The binder covers a mostly helical surface of a helix-turn-helix transcriptional regulator from an unclassified Leisingera, where a patch of aromatic side chains lies among charged ones.

The target sequence, possibly a single domain of the protein, is: MQTGDLAALSGRSVPTFNREFRRIFGASPAQWRKQRKLDQAKGLLENTREAVTGIGLAVGYDSTSHFISAFKKQFGMTPGQFRAAIAAADP

The starting design is a 92-residue minibinder: SRDLLIEELLAEVEKMLNEYFTPEEMKEVEEFGKTNPEMKRALIPLESFSAYLIQFVKDNPNMSDEEIRKDILETFDHILRYIREKWEEHLQ

Structure prediction before any mutation:
């Protein structure tokens, strides 16, 4: 496939993309991007002193409570708990 | 404008594709996909990405251009890394 062929293949559908992306990667594109944003947030918690609210905004959450809930769902603890656990493990 | 962003993103993903595969390699990958079901399947998200990209921009009118660009390029990069990995396994 030449690079110009991406435009020529616009006849492929969005449902086709979503189905095959999920088949290959085990998550929808939206789920995968959410996981990546939460991974980025985890890195910011580890490597900066940025406040939890600021980190949520920086990775694209418009609500701190939604960010906290999503982070806990993915990592098993809140962002604040995660940061406290890192501090305890590396005194 | 959103139309300009879409044009820029299509050019950027085309550039990224060229960073992963030369045009000659891409022809070889496509030929391999004609007879290898795993590669044929892997090529489908690549072949349908422009439709996804265009719809993503339209579905997210309140996202900044920078965040849309980051999300689109990261998604495409993920697909290209997968295809590259499968291609390199074949070449062994």

All structures and effects on binding here are a prediction model's estimates, and none has been measured.

The binder meets the target mainly through its helices 3 and 4. Each candidate makes changes to the baseline, the best binder so far, and is compared with it.

## Candidate 1

M26V and K27L alter helix 2, where M26 touches target M1 and K27 has no steady partner. S48V replaces a helix 3 serine lying against target R12 and F17. Per the model, these changes probably leave affinity about the same, so the baseline stands. V48 retains target F17, but the pose shifts and binder E47 loses its salt bridge to target R12.

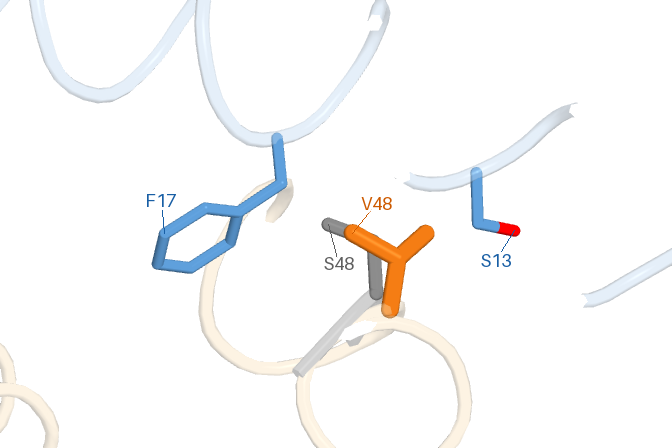
S48V near target S13 and F17, with the old binder laid onto the new pose, the old side chain gray, the new one orange and target residues blue. The close-ups each come from a single predicted structure, whose polar contacts are dashed; the discussion ignores those that don't recur across predictions.

## Candidate 2

R41H replaces a helix 3 arginine close to the like-charged target R23. E47G removes a salt bridge to target R12, and E67R alters a helix 4 residue with no steady contact. One would expect this variant to bind more tightly, and it becomes the baseline. H41 hydrogen-bonds to target E20 and R23, R67 pairs with target D62, and G47 only grazes the surface. Relieved repulsion and the new ion pair may both contribute.

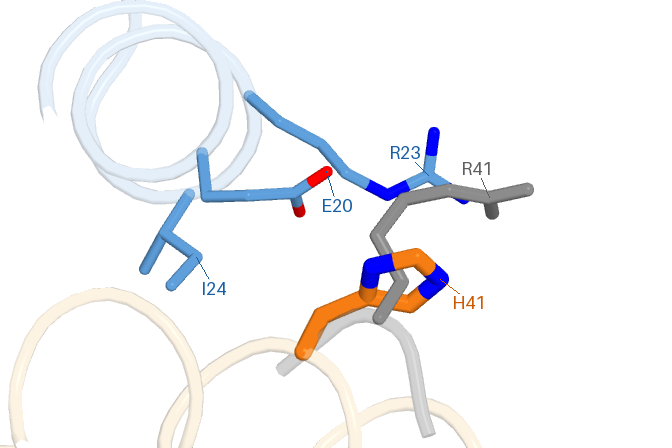
R41H with target E20, R23 and I24.

## Candidate 3

E14Q alters a helix 1 residue that brushes target Q2 and T3, while H41T replaces the histidine bonded to target E20 and R23. The new sequence is predicted to bind about as tightly, and is not kept. Q14 hydrogen-bonds to the backbone of target G4 and L6, and T41 rests on target I24. Either the histidine's bonds matter little or the new contacts offset their loss.

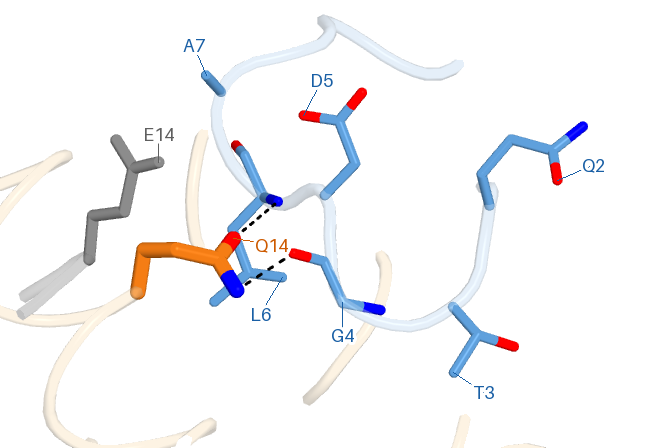
E14Q beside target residues Q2 through A7.

## Candidate 4

F56E replaces a helix 3 ring that hardly reaches target R33. T75M replaces a helix 4 threonine that touches target F21 and hydrogen-bonds to R33. Predicted affinity goes up, and both changes are carried forward. E56 forms a salt bridge with target R33, while M75 reaches across target F17, F21, P29, W32 and R33. The long, flexible methionine plausibly fills this aromatic patch better, although the new charge pair may share the credit.

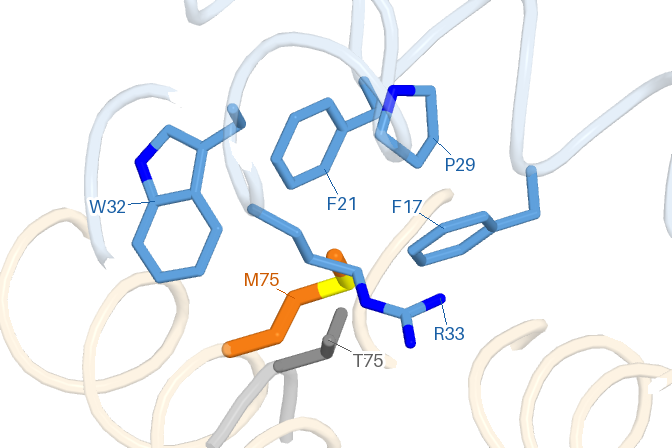
T75M among target F17, F21, P29, W32 and R33.

## Candidate 5

H41W replaces the histidine bonded to target E20 and R23, A51M enlarges a helix 3 residue on target S13, and R67E reverses a charge beside target G60. Per the model, the set probably lowers affinity, and it is dropped. W41 touches target R23 without the hydrogen bonds, M51 meets R12, and E67 makes only glancing contact. Added bulk or an acid near target D62 could be responsible.

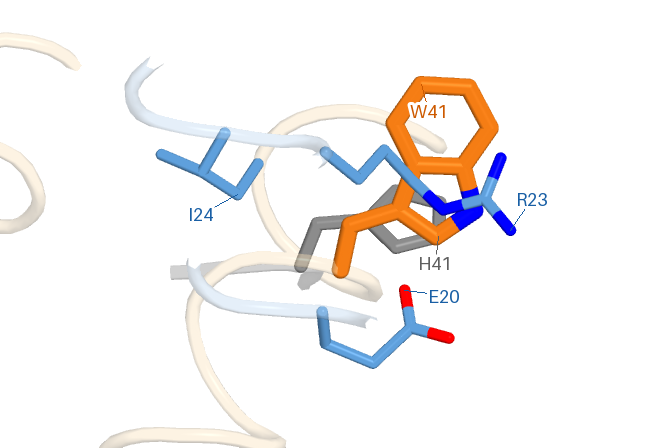
H41W with target E20, R23 and I24.

## Candidate 6

P23K alters a helix 2 residue with no steady partner, S48A trims the serine on target F17, and R67Q replaces the arginine on target G60. One would expect binding just as tight as that of the baseline, which stays. A48 still touches target F17, while K23 and Q67 merely skim the target. The serine hydroxyl appears dispensable.

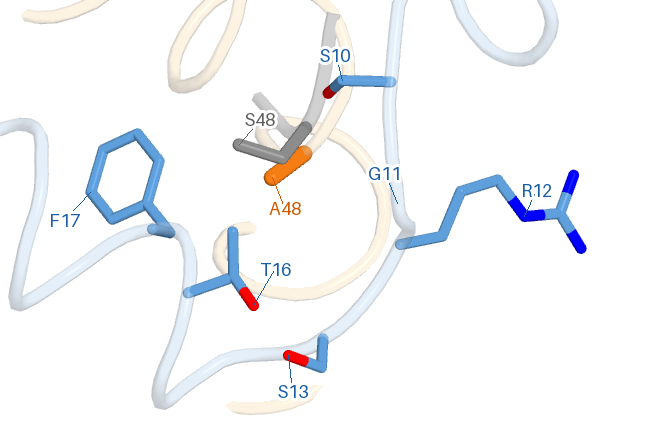
S48A near target R12, S13, T16 and F17.

## Candidate 7

A42R enlarges a helix 3 residue at the edge of target I24, and F49Y adds a hydroxyl to the ring lying on target F17. This sequence is predicted to bind far more loosely and is discarded. R42 gains no firm contact, and Y49 reaches target T3 as well as F17. In helix 4, D71 loses its salt bridge to target R33 and H78 its hydrogen bond to target W32. A poorly accommodated hydroxyl or arginine may disturb the wider interface.

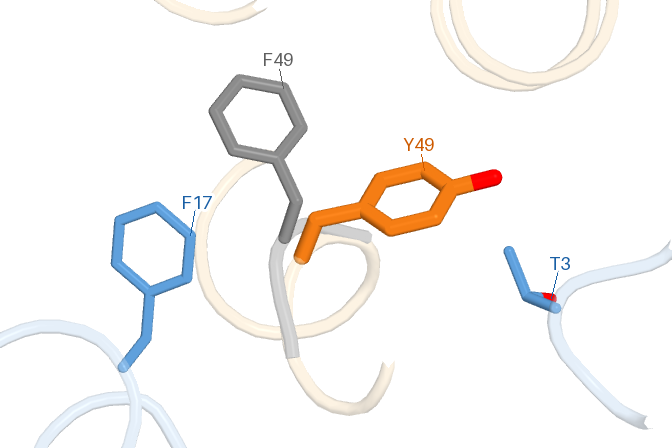
F49Y with target T3 and F17.

## Candidate 8

P45V replaces a helix 3 proline on target F17, E20 and I24. In helix 4, D71E lengthens the acid paired with target R33, and Y82F removes the hydroxyl from a ring on target I24 and F25. Computed affinity rises, making this the baseline. V45 now reaches target F21, E71 bridges both R33 and K37 of the target, and F82 keeps the tyrosine's partners. Better nonpolar packing, the acid's longer reach and valine's backbone hydrogen bond within the helix are all possible reasons.

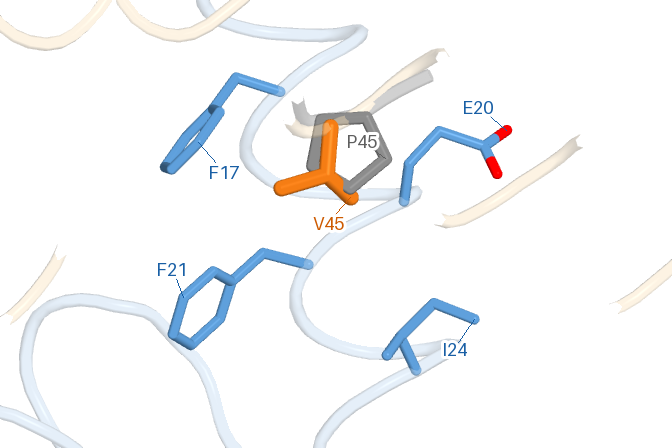
P45V with target F17, E20, F21 and I24.

## Candidate 9

E30K reverses a helix 2 charge beside target L6, S48G removes the side chain on target F17, and R81K alters a helix 4 residue without steady contact. Per the model, affinity probably changes little, and the baseline is retained. K30 and G48 make only faint contact, and K81 none that lasts. Since valine, alanine and glycine all appear at 48 without a net penalty, this position seems permissive.

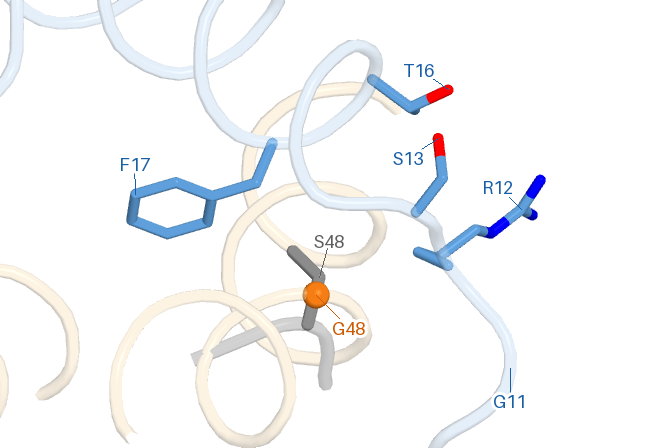
S48G near target R12, S13, T16 and F17.

## Candidate 10

E56I and E71I replace the acids paired with target R33 and, for E71, also K37. One would expect the variant to bind more weakly, so it is set aside. I71 still lies against target R33 and I56 scarcely reaches it, while binder Y52 and K70 lose their hydrogen bonds to target R33 and Q40. Leaving this basic patch without either countercharge is the likely cost.

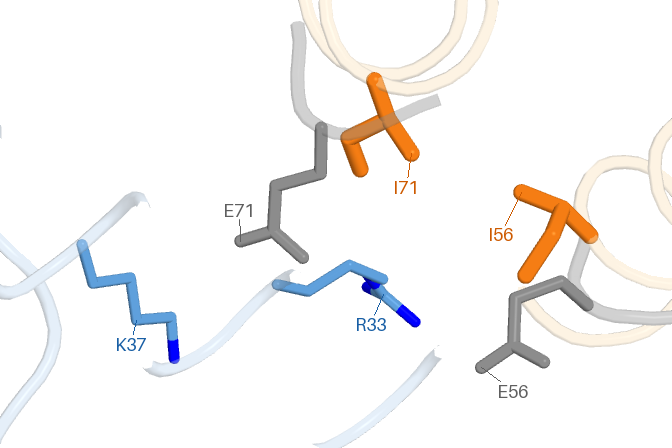
E71I and E56I with target R33 and K37.

## Candidate 11

F21K alters a binder loop residue with no steady contact, and E30K reverses the charge beside target L6. The sequence is predicted to bind with much the same tightness and is not adopted. K21 finds no partner, and K30 rests on target L6 as the glutamate does, suggesting that this contact is indifferent to charge.

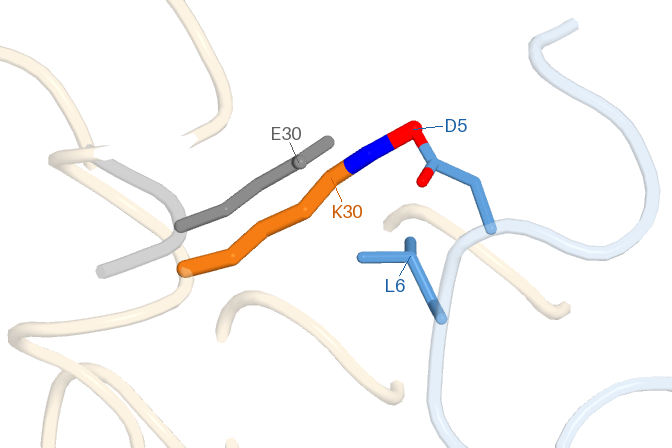
E30K with target D5 and L6.

## Candidate 12

A42W enlarges the alanine bordering target I24, I44Y replaces a helix 3 residue on target S10 and E20, and H78W replaces the histidine that touches target F25 and hydrogen-bonds to W32. Predicted affinity goes down, and the baseline holds. W42 gains target I24, but Y44 loses S10, and W78 loses F25 and the hydrogen bond. Binder I79 and F82 also shed contacts, so the larger rings may crowd the helices out of position.

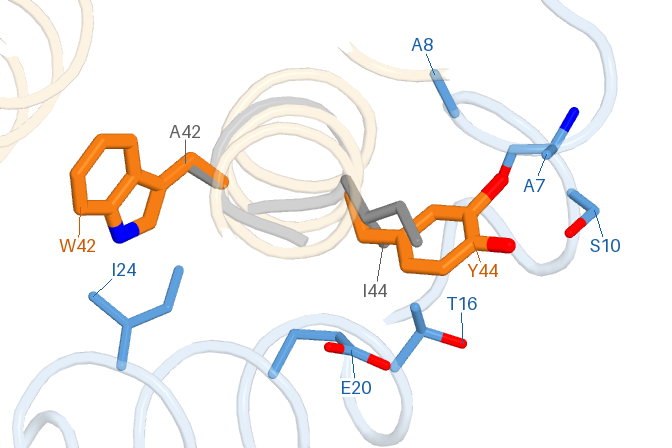
I44Y and A42W near target S10, T16, E20 and I24.

## Candidate 13

F49I replaces the ring on target F17, and A51V enlarges the alanine on target R12 and S13. Per the model, the pair probably does not alter affinity, and it is not carried forward. I49 keeps target F17, while V51 touches S13 and V14. A sizeable aliphatic side chain can apparently stand in for the ring at 49.

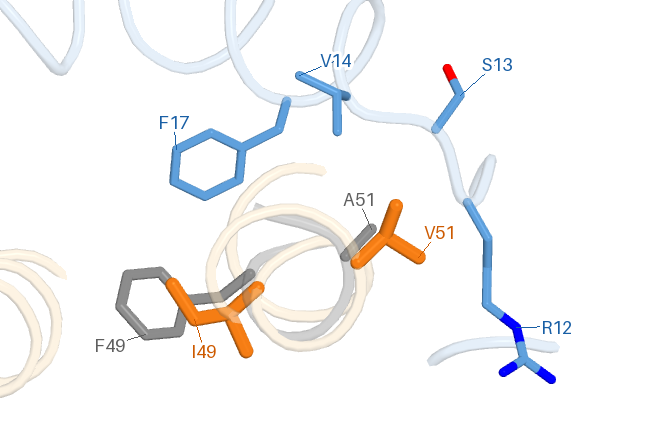
A51V and F49I with target R12, S13, V14 and F17.

## Candidate 14

I44V shortens the residue on target S10 and E20, E56R reverses the charge paired with target R33, and E74A removes a helix 4 acid bonded to target R36 and Q40. One would expect binding about as tight as before, leaving the baseline in place. V44 keeps only target E20, R56 sits near the like-charged R33, and A74 touches R36 without a salt bridge. The contacts do not explain this tolerance, though binder E71 does remain paired with target R33.

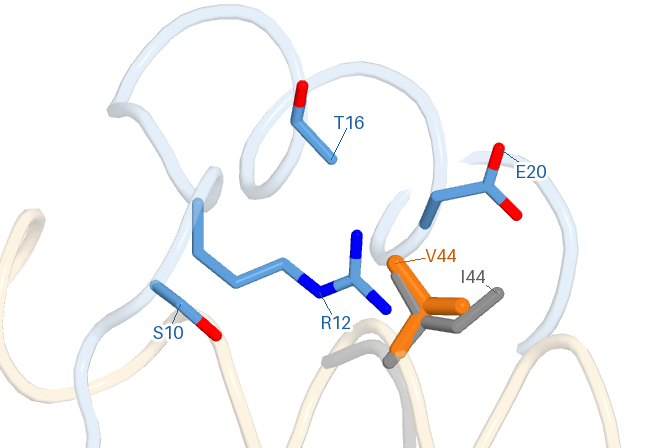
I44V near target S10, R12, T16 and E20.

## Candidate 15

V13A in helix 1 and F76Y in helix 4 alter residues without steady target contact, while R67H replaces the arginine that touches target G60 and pairs with D62. The sequence is predicted to bind about equally well, and the baseline remains. A13 and Y76 gain no partner, and H67 only brushes the target around G60. The salt bridge to target D62 therefore seems optional.

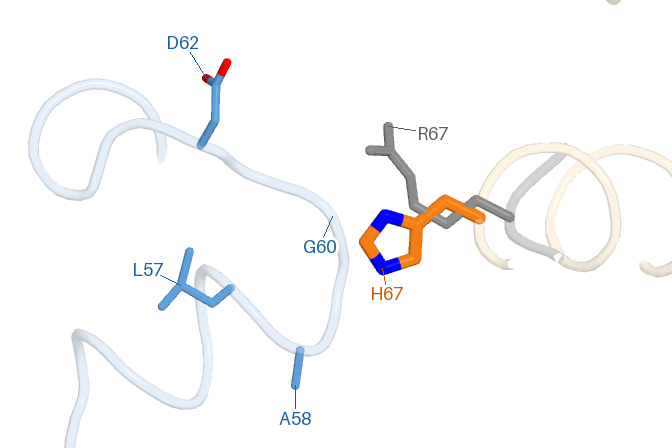
R67H near target L57, A58, G60 and D62.

## Candidate 16

E56F removes an acid paired with target R33, M75L replaces the methionine spanning the aromatic patch, and W87Y alters a helix 4 residue with no steady contact. Computed affinity falls, and the changes are dropped. F56 lies against target R33, while L75 keeps target F17, F21 and W32 but loses P29 and R33. Given the tolerance for E56R, leucine's shorter reach is the likelier cause, though it is not isolated.

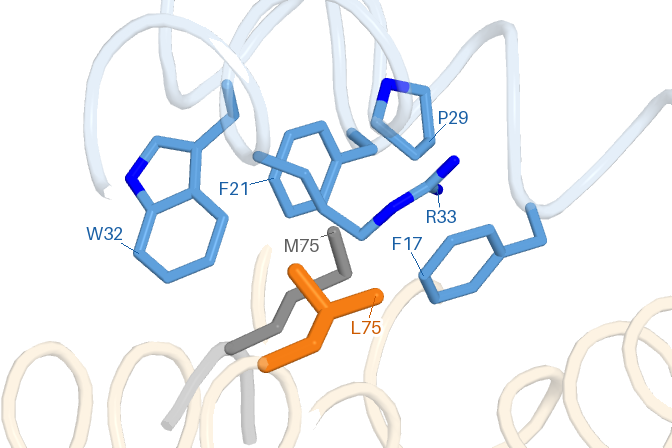
M75L among target F17, F21, P29, W32 and R33.

## Candidate 17

R67E reverses the charge paired with target D62, E71D shortens the acid bridging target R33 and K37, and M75T shrinks the residue on the aromatic patch. Per the model, these reversions probably lower affinity, and none is kept. E67 has no steady partner, D71 loses target K37, and T75 retains only target F21 and W32. The result again suggests that reach matters at 75, although the other changes may contribute.

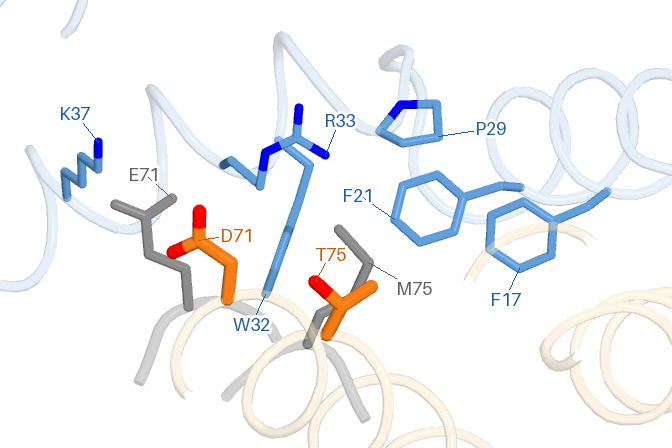
M75T and E71D with target F17, F21, P29, W32, R33 and K37.

## Candidate 18

M26I alters a residue now without steady contact, E38Q neutralizes a helix 3 acid bordering target I24, and I79A trims a helix 4 residue on target F17, F21 and F25. One would expect about the same affinity, so the baseline continues. I26 touches target M1, Q38 stays marginal, and A79 keeps only target F25. The contacts do not make clear why the lost packing costs so little.

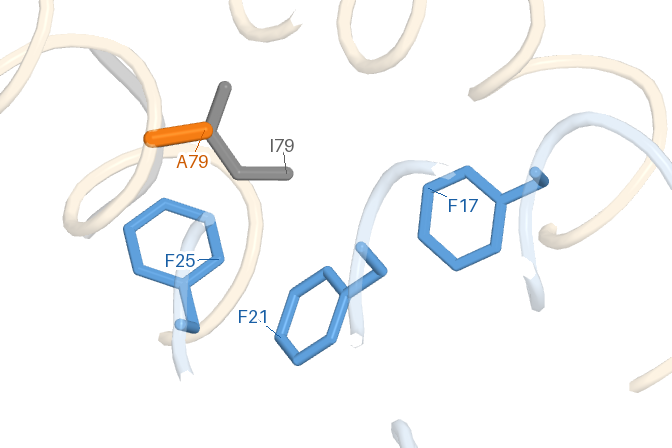
I79A with target F17, F21 and F25.

## Candidate 19

F49V shrinks the residue on target F17, and E74K reverses the charge bonded to target R36 and Q40. This sequence is predicted to bind far more loosely and is not retained. V49 hardly reaches target F17, and K74 only grazes target W32. As isoleucine at 49 and alanine at 74 are tolerated in other candidates, valine may be too small, lysine may be repelled by target R36, or both.

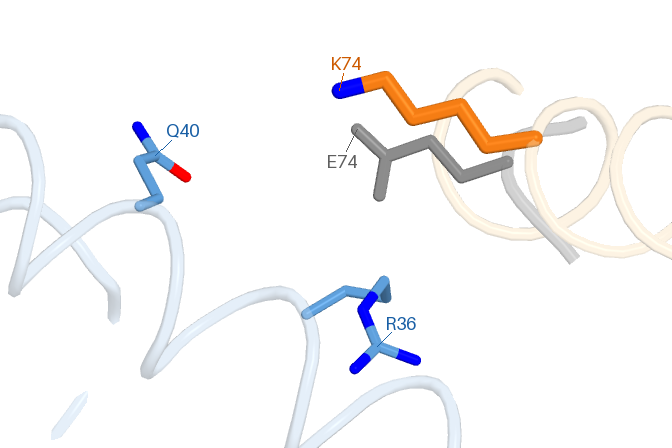
E74K with target R36 and Q40.

## Final design and target preferences

Candidate 8 is the best overall, with a confidently modelled interface and a far better predicted ranking than the start. It carries R41H, P45V, E47G, F56E, E67R, D71E, T75M and Y82F.

Its sequence is: SRDLLIEELLAEVEKMLNEYFTPEEMKEVEEFGKTNPEMKHALIVLGSFSAYLIQEVKDNPNMSDERIRKEILEMFDHILRFIREKWEEHLQ

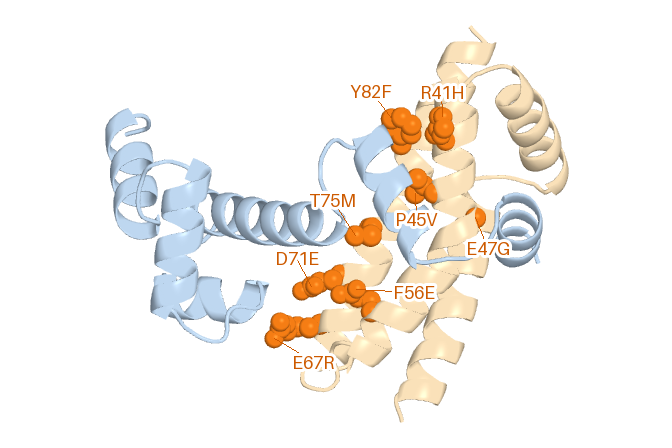
The final complex, with the target pale blue, the binder pale orange and side chains that differ from the start as orange spheres.

The predictions favor nonpolar coverage of target F17, F21, I24, F25, P29 and W32, with the caveat that every candidate combines changes. On the binder, this means a long, flexible methionine at 75, phenylalanine or isoleucine at 49, and V45 and F82 alongside. Binder Y52 and H78 add rings that hydrogen-bond to target R33 and W32.

Around that patch, the predictions favor acids facing target R33, R36 and K37, particularly glutamate at binder position 71, while those at 56 and 74 appear more dispensable. Histidine or threonine suits position 41 near target R23, and arginine or a neutral polar residue suits 67. Positions 30 and 48 are permissive.

Predicted losses argue against removing the acids at 56 and 71 together, shortening 75, placing an acid at 67 or lysine at 74, using tyrosine or valine at 49, and adding bulky side chains at 41, 42, 44 or 78.